The target was a DUF2267 domain-containing protein from Streptomyces: MTFEQLLEKVRYEGAYPARAQAEEVVHAVLAAFGRQLTGDEHVELTARLPQEAAVSFTTEIPAIEPLTGWGFVKDLASHTGGTAATTRWDTGTVLRVVAQLAGEELISRSIVQLPWLRTAVRPR

The starting design was an 82-residue minibinder: SLSEEEEKKFKKRKRIKELMPESFEEYGVEYGLSDEEEEELLEFMGKVVIMSLEEAEEELKNPNLTEPERFFLEDVIEILKQ

The two are predicted to dock like this:
């Protein structure tokens, strides 16, 4: 899947007004997600993303201490200037599209590493 | 015809996207929820916004829904029925 196809899916599923907004959201969410993951899941996801998305995902070294779900939302909102609700929407949209592309099992394992997502990772 | 169906789905997505921050302010902040309760509400809302109508109607049967959760779920169901 190309980066252009990823952006089209994100734009549509997230109801963003234009591709530029979807692209900004993708980069912001992936950079934040990359700060929270370590180990094999980080390596595997990097290999499964289109190059432009992988660059954002690997932009920063993972944080010393993983954030809670609320902490993750607040951290991302502070970087984008968004609200908690819009940030949760953006996060859900990007991660859902990435799961469709990179594999739901990988994303489910990655989310288990984030304390705030425990209830969202039950296998079903 | 497929374009028309996808356009209707997109319009519903847009309405739900706009509803989410409004509902969080109304049902979370105005209800005086704690930080933990606000976090739980927001996570619930994030799951609801991707539900199908069938899934949302089934979730409405959950006896453990809080009032804020039920109100948001009912609003989303109304949009999905349009």
């Amino acid at each position: 899947m190309t980066f252009e196809q990823l952006l089209e899916k994100v734009r549509y599923e997230g109801a963003y007004p234009a591709r530029a907004q979807a692209e900004e959201v993708v980069h912001a969410v992936l950079a934040a997600f990359g700060r929270q993951l370590t180990g094999d899941e980080h390596v595997e996801l990097t290999a499964r993303l289109p190059q432009e998305a992988a660059v954002s995902f690997t932009t920063e070294i993972p944080a010393i201490e993983p954030l809670t779900g609320w902490g993750f939302v607040k951290d991302l909102a502070s970087h984008t200037g968004g609200t908690a609700a819009t940030t949760r929407w953006d996060t859900g949209t990007v991660l859902r599209v990435v799961a469709q592309l990179a594999g739901e099992e990988l994303i489910s394992r990655s989310i288990v590493q984030l304390p705030w997502l425990r209830t969202a990772v039950r296998p079903r | 015809s497929l374009s028309e169906e996808e356009e209707k789905k997109f319009k519903k997505r847009k309405r739900i996207k706009e509803l989410m921050p409004e509902s969080f302010e109304e049902y979370g902040v105005e209800y005086g929820l704690s930080d933990e309760e606000e976090e739980e509400l927001l996570e619930f809302m994030g799951k609801v916004v991707i539900m199908s109508l069938e899934e949302a109607e089934e979730e409405l049967k959950n006896p453990n829904l809080t009032e804020p959760e039920r109100f948001f779920l009912e609003d989303v169901i109304e949009i999905l029925k349009q």

Binder helix 1 lay along target Y12, A15 and W89, while helix 2 covered target W70, A84, A85 and R88 and reached R96. Below, mutated residues belong to the binder and their contact partners to the target. All structures and outcomes were computed, so experiments might show different effects on binding.

## Step 1: E6I, K14F, E43D

E6 made a backbone hydrogen bond to target Y12, K14 grazed A15, and E43 rested against W116. Mutating them together gave a large predicted loss.

I6 and F14 settled against Y12 and A15, and D43 formed a salt bridge with R88. These plausible contacts did not explain the loss, although the missing hydrogen bond may have contributed. The starting design was kept.

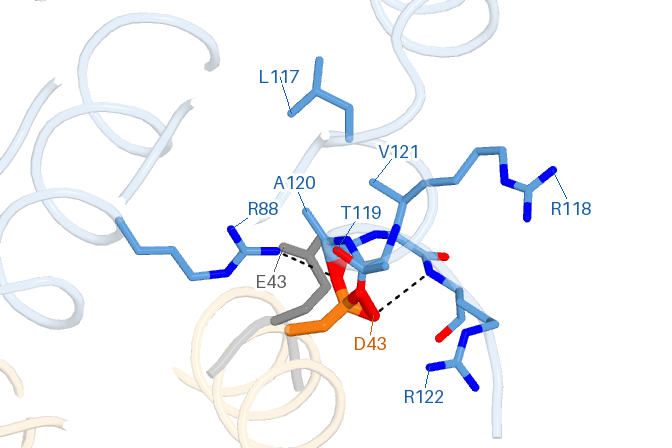
E43D near target R88 and T119, with the old side chain gray, the new one orange and target residues blue. In every panel, a dashed line is a polar contact in that particular model; the discussion ignores those that don't recur across predictions.

## Step 2: F10Y, K17E, E39Y

F10 touched target Y12 and A15, and E39 touched W70. K17 lay against A15, Y16 and W89, hydrogen-bonding to the A15 backbone. The variant was predicted to bind far more weakly.

It could not be placed reliably on the target. One possible cause was that glutamate cannot donate a hydrogen bond to a backbone carbonyl as lysine can.

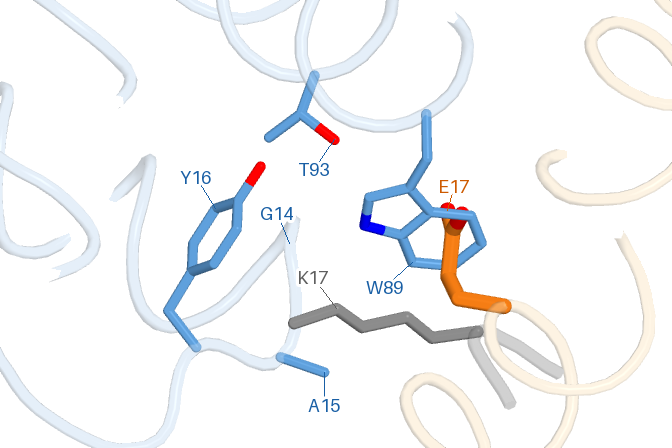
K17E laid onto the earlier pose, near target A15, Y16 and W89.

## Step 3: R13G, M20R

R13 hydrogen-bonded to the backbone of target E13 and leaned on W89, close to the like-charged R96. M20 contacted R88 and W89. This pair of mutations was predicted to be severely damaging.

No dependable pose emerged. Glycine removes the side chain and tends to loosen helices, while an arginine at 20 may have been repelled by target R88.

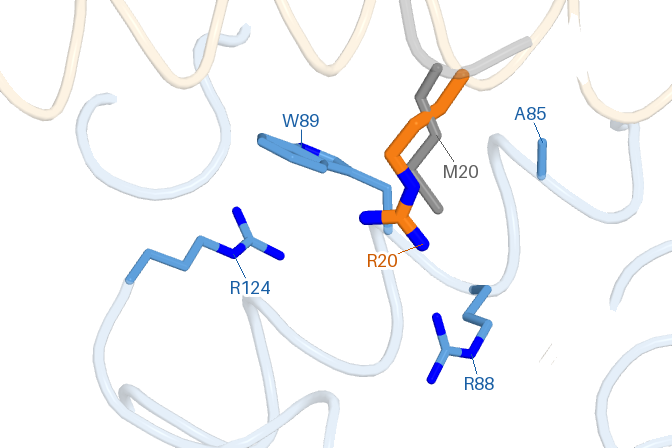
M20R beside target A85, R88 and W89.

## Step 4: E38I, L42K, G46A

E38 had no consistent partner, L42 nestled among target W70, A84, A85 and R88, and G46 just brushed R88. Predicted binding was much weaker after the mutations.

The new contacts were uncertain. Lysine probably suited the largely nonpolar, arginine-bordered patch poorly, and even an added methyl group at 46 might have crowded the target.

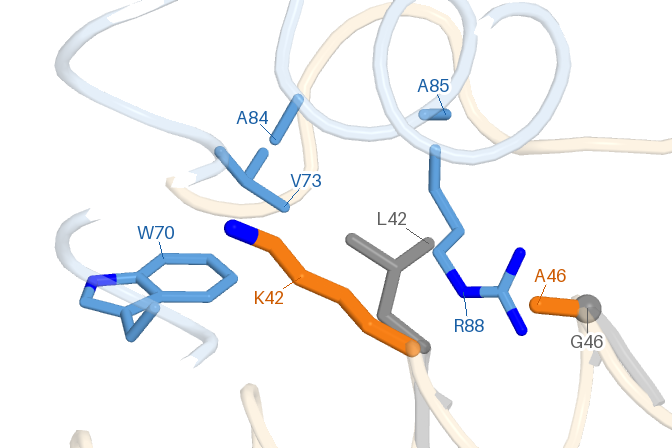
L42K and G46A overlaid on the earlier pose, with target W70, A85 and R88.

## Step 5: I16V, G46E, V49W

I16 and V49 both met target W89, and G46 sat at the edge of R88. The result was expected to be a far weaker binder.

Its placement was unresolved. Larger side chains at 46 and 49 may have held helix 2 away from the target, while the shorter valine at 16 could have covered less of W89.

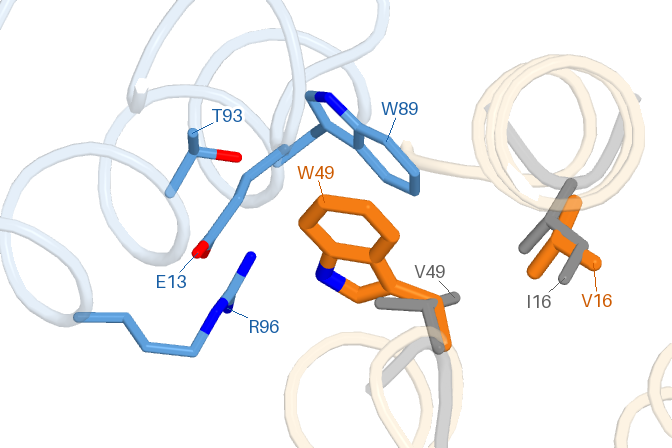
I16V and V49W on the earlier pose, around target W89, T93 and R96.

## Step 6: K17L, F24K, E39N

K17 supplied the hydrogen bond to target A15, F24 contacted A85, and E39 lay on W70. A large predicted loss followed their replacement.

With no trustworthy pose, the cause could only be inferred: leucine's side chain cannot hydrogen-bond, and lysine offers a target alanine less nonpolar surface than phenylalanine does.

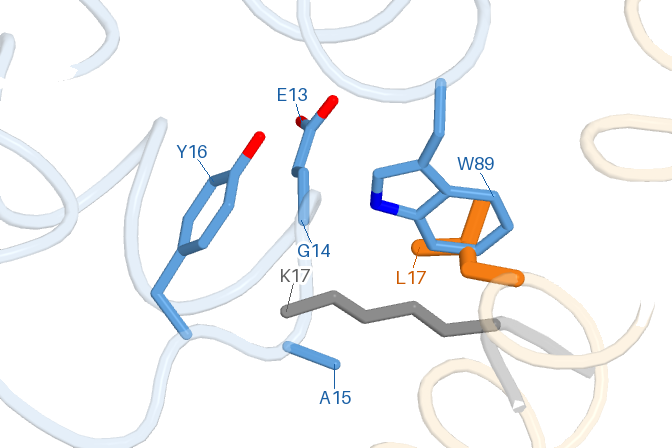
K17L superimposed on the earlier pose, by target A15, Y16 and W89.

## Step 7: F10Y, L42R

F10 sat against target Y12 and A15, while L42 occupied the patch between W70 and R88. These mutations were predicted to be highly damaging.

The binder adopted a different pose, in which Y10 still touched Y12 and A15 but R42 found no lasting partner. This suggested that a positive charge fitted poorly in leucine's place, though neither mutation was tested alone.

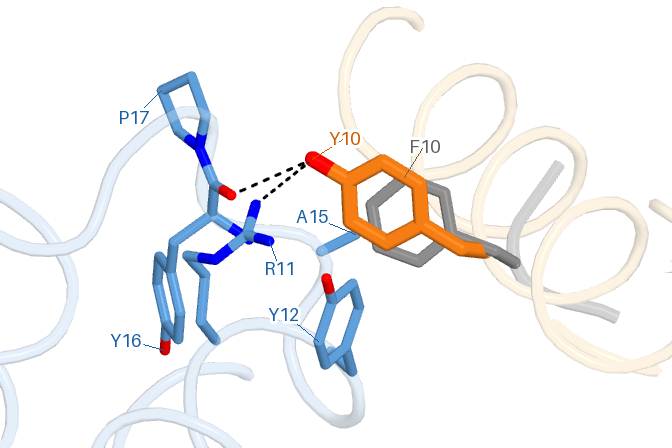
F10Y next to target R11, Y12 and A15.

## Step 8: K17N, E39Y, L42Y

K17 reached the backbone of target A15, and E39 and L42 shared W70, with L42 also touching A84, A85 and R88. Predicted binding became far weaker.

The contacts could not be established. Asparagine may have been too short to stand in for lysine, and the neighbouring tyrosines too bulky beside W70.

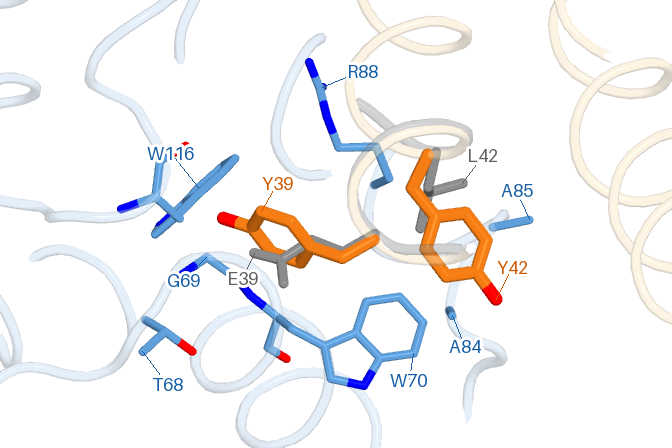
L42Y and E39Y laid onto the earlier pose, near target W70, A85 and R88.

## Step 9: E6F, K17F, P21Y

Aromatic rings replaced E6 and K17, hydrogen-bond partners of target Y12 and A15, and P21, which touched A85. This design was predicted to bind much more weakly.

No convincing arrangement was found. Added hydrophobic surface helps only where it fits, and the ring at 17 also meant giving up a hydrogen-bond donor, a possible part of the cost.

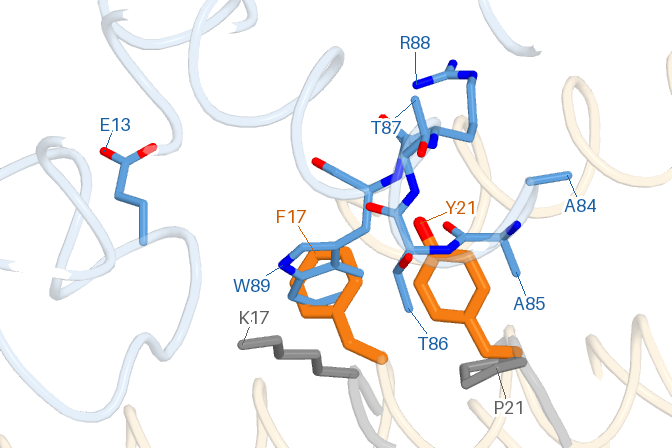
K17F and P21Y on the earlier pose, with target A85, T86 and W89.

## Step 10: E6Q, E7R, I50L

E6 bonded through the backbone to target Y12, E7 had no regular contact, and I50 pressed against R96. The outcome was a steep predicted loss, leaving the starting sequence as the best design so far.

The pose was too uncertain to explain it. Removing acidic residues and adding arginine made a lysine- and arginine-rich helix more positive, and leucine's different branching may have altered the fit at R96.

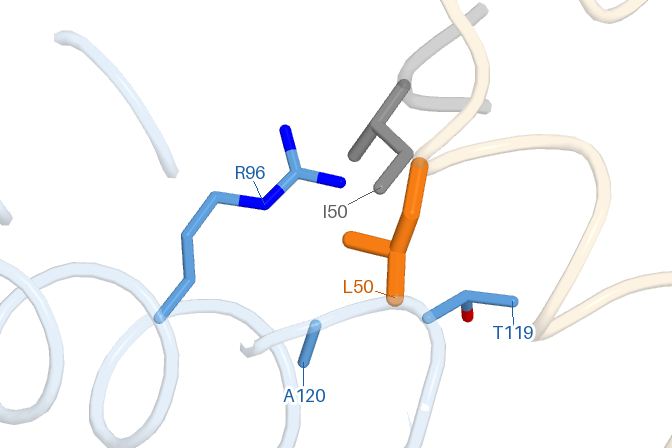
I50L beside target R96, T119 and A120.

## Step 11: K17R, V49S

K17 hydrogen-bonded to target A15 and touched A15, Y16 and W89, and V49 also lay against W89. Together the mutations brought a predicted gain, and both were carried forward.

R17 kept the backbone hydrogen bond, and both new residues contacted W89. Elsewhere, binder F10 reached target R11, binder D35 formed a salt bridge with target K74, and binder E43 exchanged its contact with target W116 for a hydrogen bond to T119. Binder M20 lost touch with W89. Arginine preserved the long, positive donor, and the smaller serine perhaps let the helices settle differently, but their contributions could not be separated.

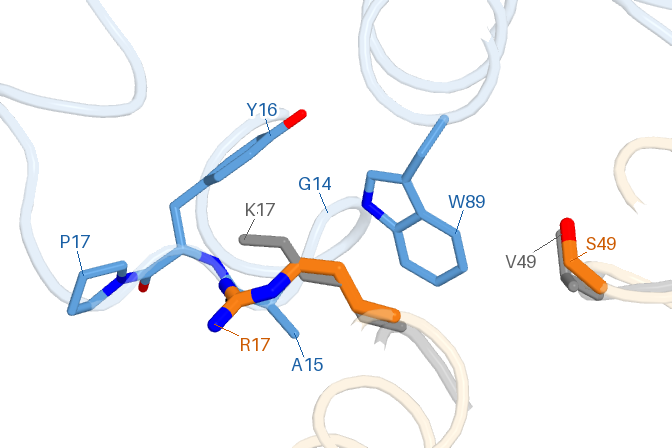
K17R and V49S with target A15, Y16 and W89.

## Step 12: F10V, L42F, E55Q

F10 now spanned target R11, Y12 and A15, L42 remained in the W70 patch, and E55, in helix 3, had no stable partner. Compared with the best design so far, the variant was expected to be a much weaker binder.

It lacked a reliable pose. Valine probably covered too little at 10, and phenylalanine, although nonpolar, may have been too large at 42.

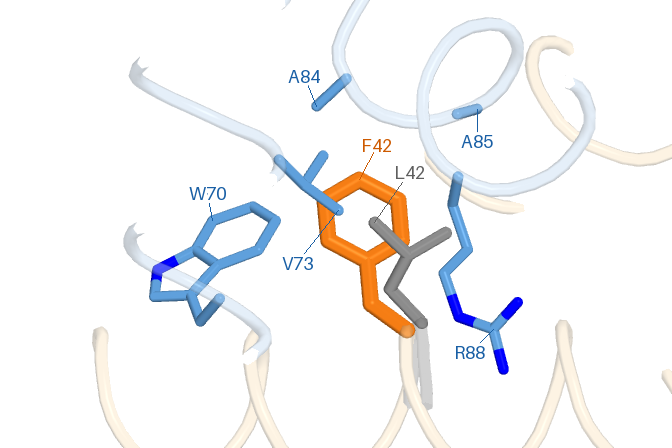
L42F among target W70, V73, A84, A85 and R88.

## Step 13: R17L, G46Y

R17 bonded to the backbone of target A15 and rested on W89, while G46 scarcely met R88. The mutations were predicted to be very damaging.

The binding geometry was left unclear. As in step 6, leucine removed the donor at 17, and a tyrosine may have found no room where glycine had been.

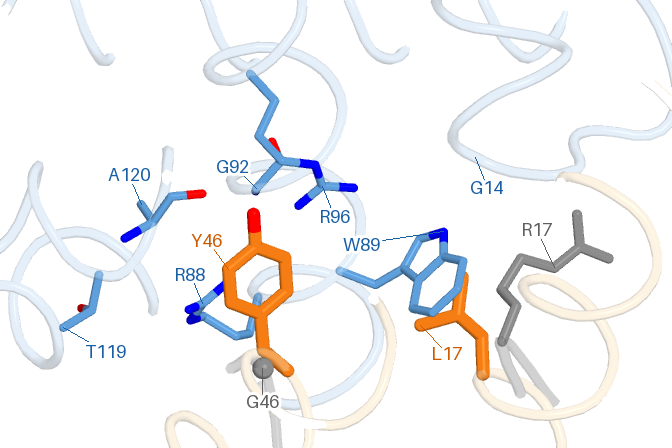
R17L and G46Y overlaid on the earlier pose, near target G14, R88 and W89.

## Step 14: K14M, R17K, S49Q

K14 lightly touched target A15, R17 hydrogen-bonded to its backbone, and both R17 and S49 contacted W89. Predicted binding was far weaker with these replacements.

M14 met A15, and Q49 lay against W89, hydrogen-bonding to its backbone and to T93. K17 touched A15, Y16 and W89 but made no hydrogen bond. Binder R13 lost its contact with W89, and binder D35 its salt bridge with K74. The bonds gained locally apparently did not make up for the disturbance elsewhere.

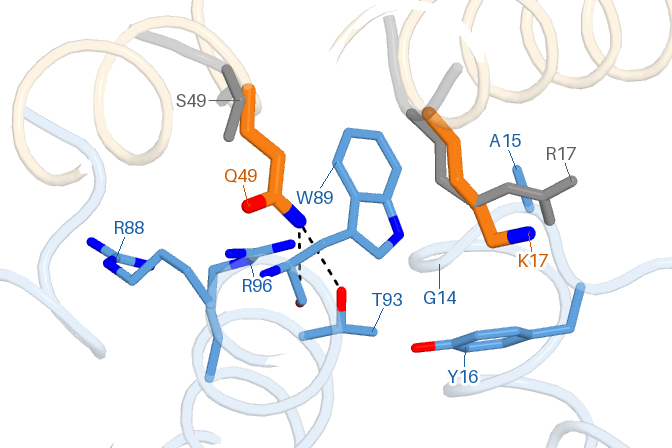
R17K and S49Q beside target A15, W89 and T93.

## Step 15: F10W, L42Y, S49L

Larger side chains replaced F10 on target R11, Y12 and A15, L42 in the W70 patch, and S49 on W89. The predicted loss was large, so the step 11 design stayed.

No firm pose was obtained. Overcrowding was a reasonable guess, consistent with the earlier variants that enlarged 42 or 49.

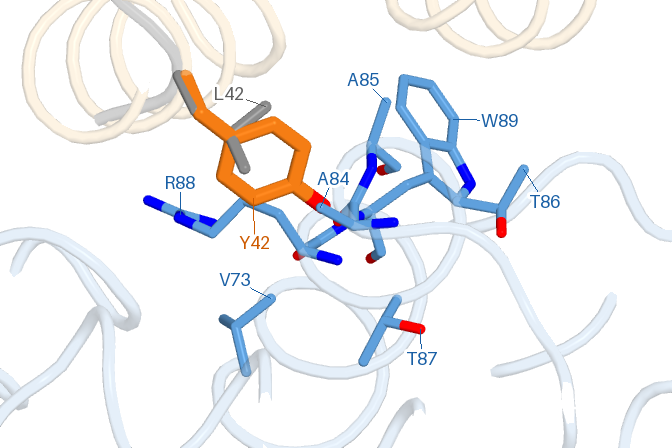
L42Y placed on the earlier pose, with target A84, A85 and R88.

## Step 16: L2Y, P21E, D35E

L2, in the N-terminal loop, touched target Y12, and P21 touched A85 and T86. D35 hydrogen-bonded to W70 and paired with K74. The combination was predicted to be advantageous and was kept.

Y2 lay against Y12 and E8, hydrogen-bonding to the latter, and E21 hydrogen-bonded to T86. E35 gave up the salt bridge but kept the bond to W70 and now rested against it. Binder R17 also reached the backbone of target G14. Polar contacts added around an intact core probably helped, though no single mutation could be credited.

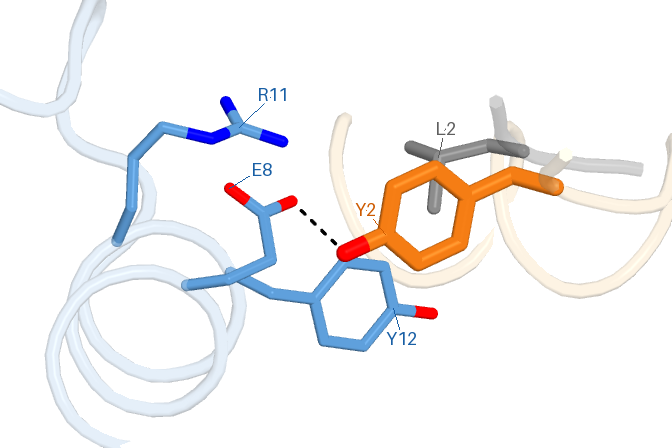
L2Y near target E8, R11 and Y12.

## The resulting design

The best design overall carried L2Y, K17R, P21E, D35E and V49S and was predicted to bind far more tightly than the start: SYSEEEEKKFKKRKRIRELMEESFEEYGVEYGLSEEEEEELLEFMGKVSIMSLEEAEEELKNPNLTEPERFFLEDVIEILKQ

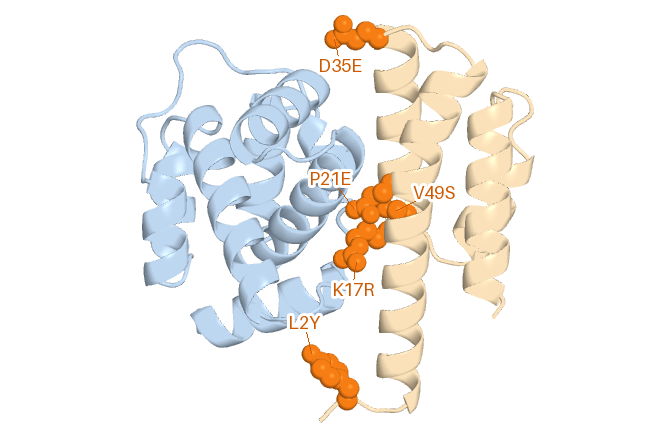
The whole final complex, with the target pale blue, the binder pale orange and the side chains that differ from the start as orange spheres.

## What this target wants

Because mutations always came in groups, these preferences are inferences. The predictions favored surrounding target W89 with binder R13, I16, R17 and a small residue such as serine at 49. Position 17 seemed to need a long, positive hydrogen-bond donor able to reach the target backbone at G14 and A15.

They also favored leucine at binder position 42, among target W70, A84, A85 and R88, and phenylalanine at 10, against target Y12 and A15. Binder M20, F24 and I50 added nonpolar contact, E6 bonded to target Y12, and E43 engaged target R88 and T119. Around this core, tyrosine at 2 and glutamates at 21 and 35 offered hydrogen bonds to target E8, T86 and W70.

The predictions disfavored designs with positive or aromatic residues at 42, anything larger than glycine at 46, bulky residues at 49, or acidic, short or nonpolar side chains at 17.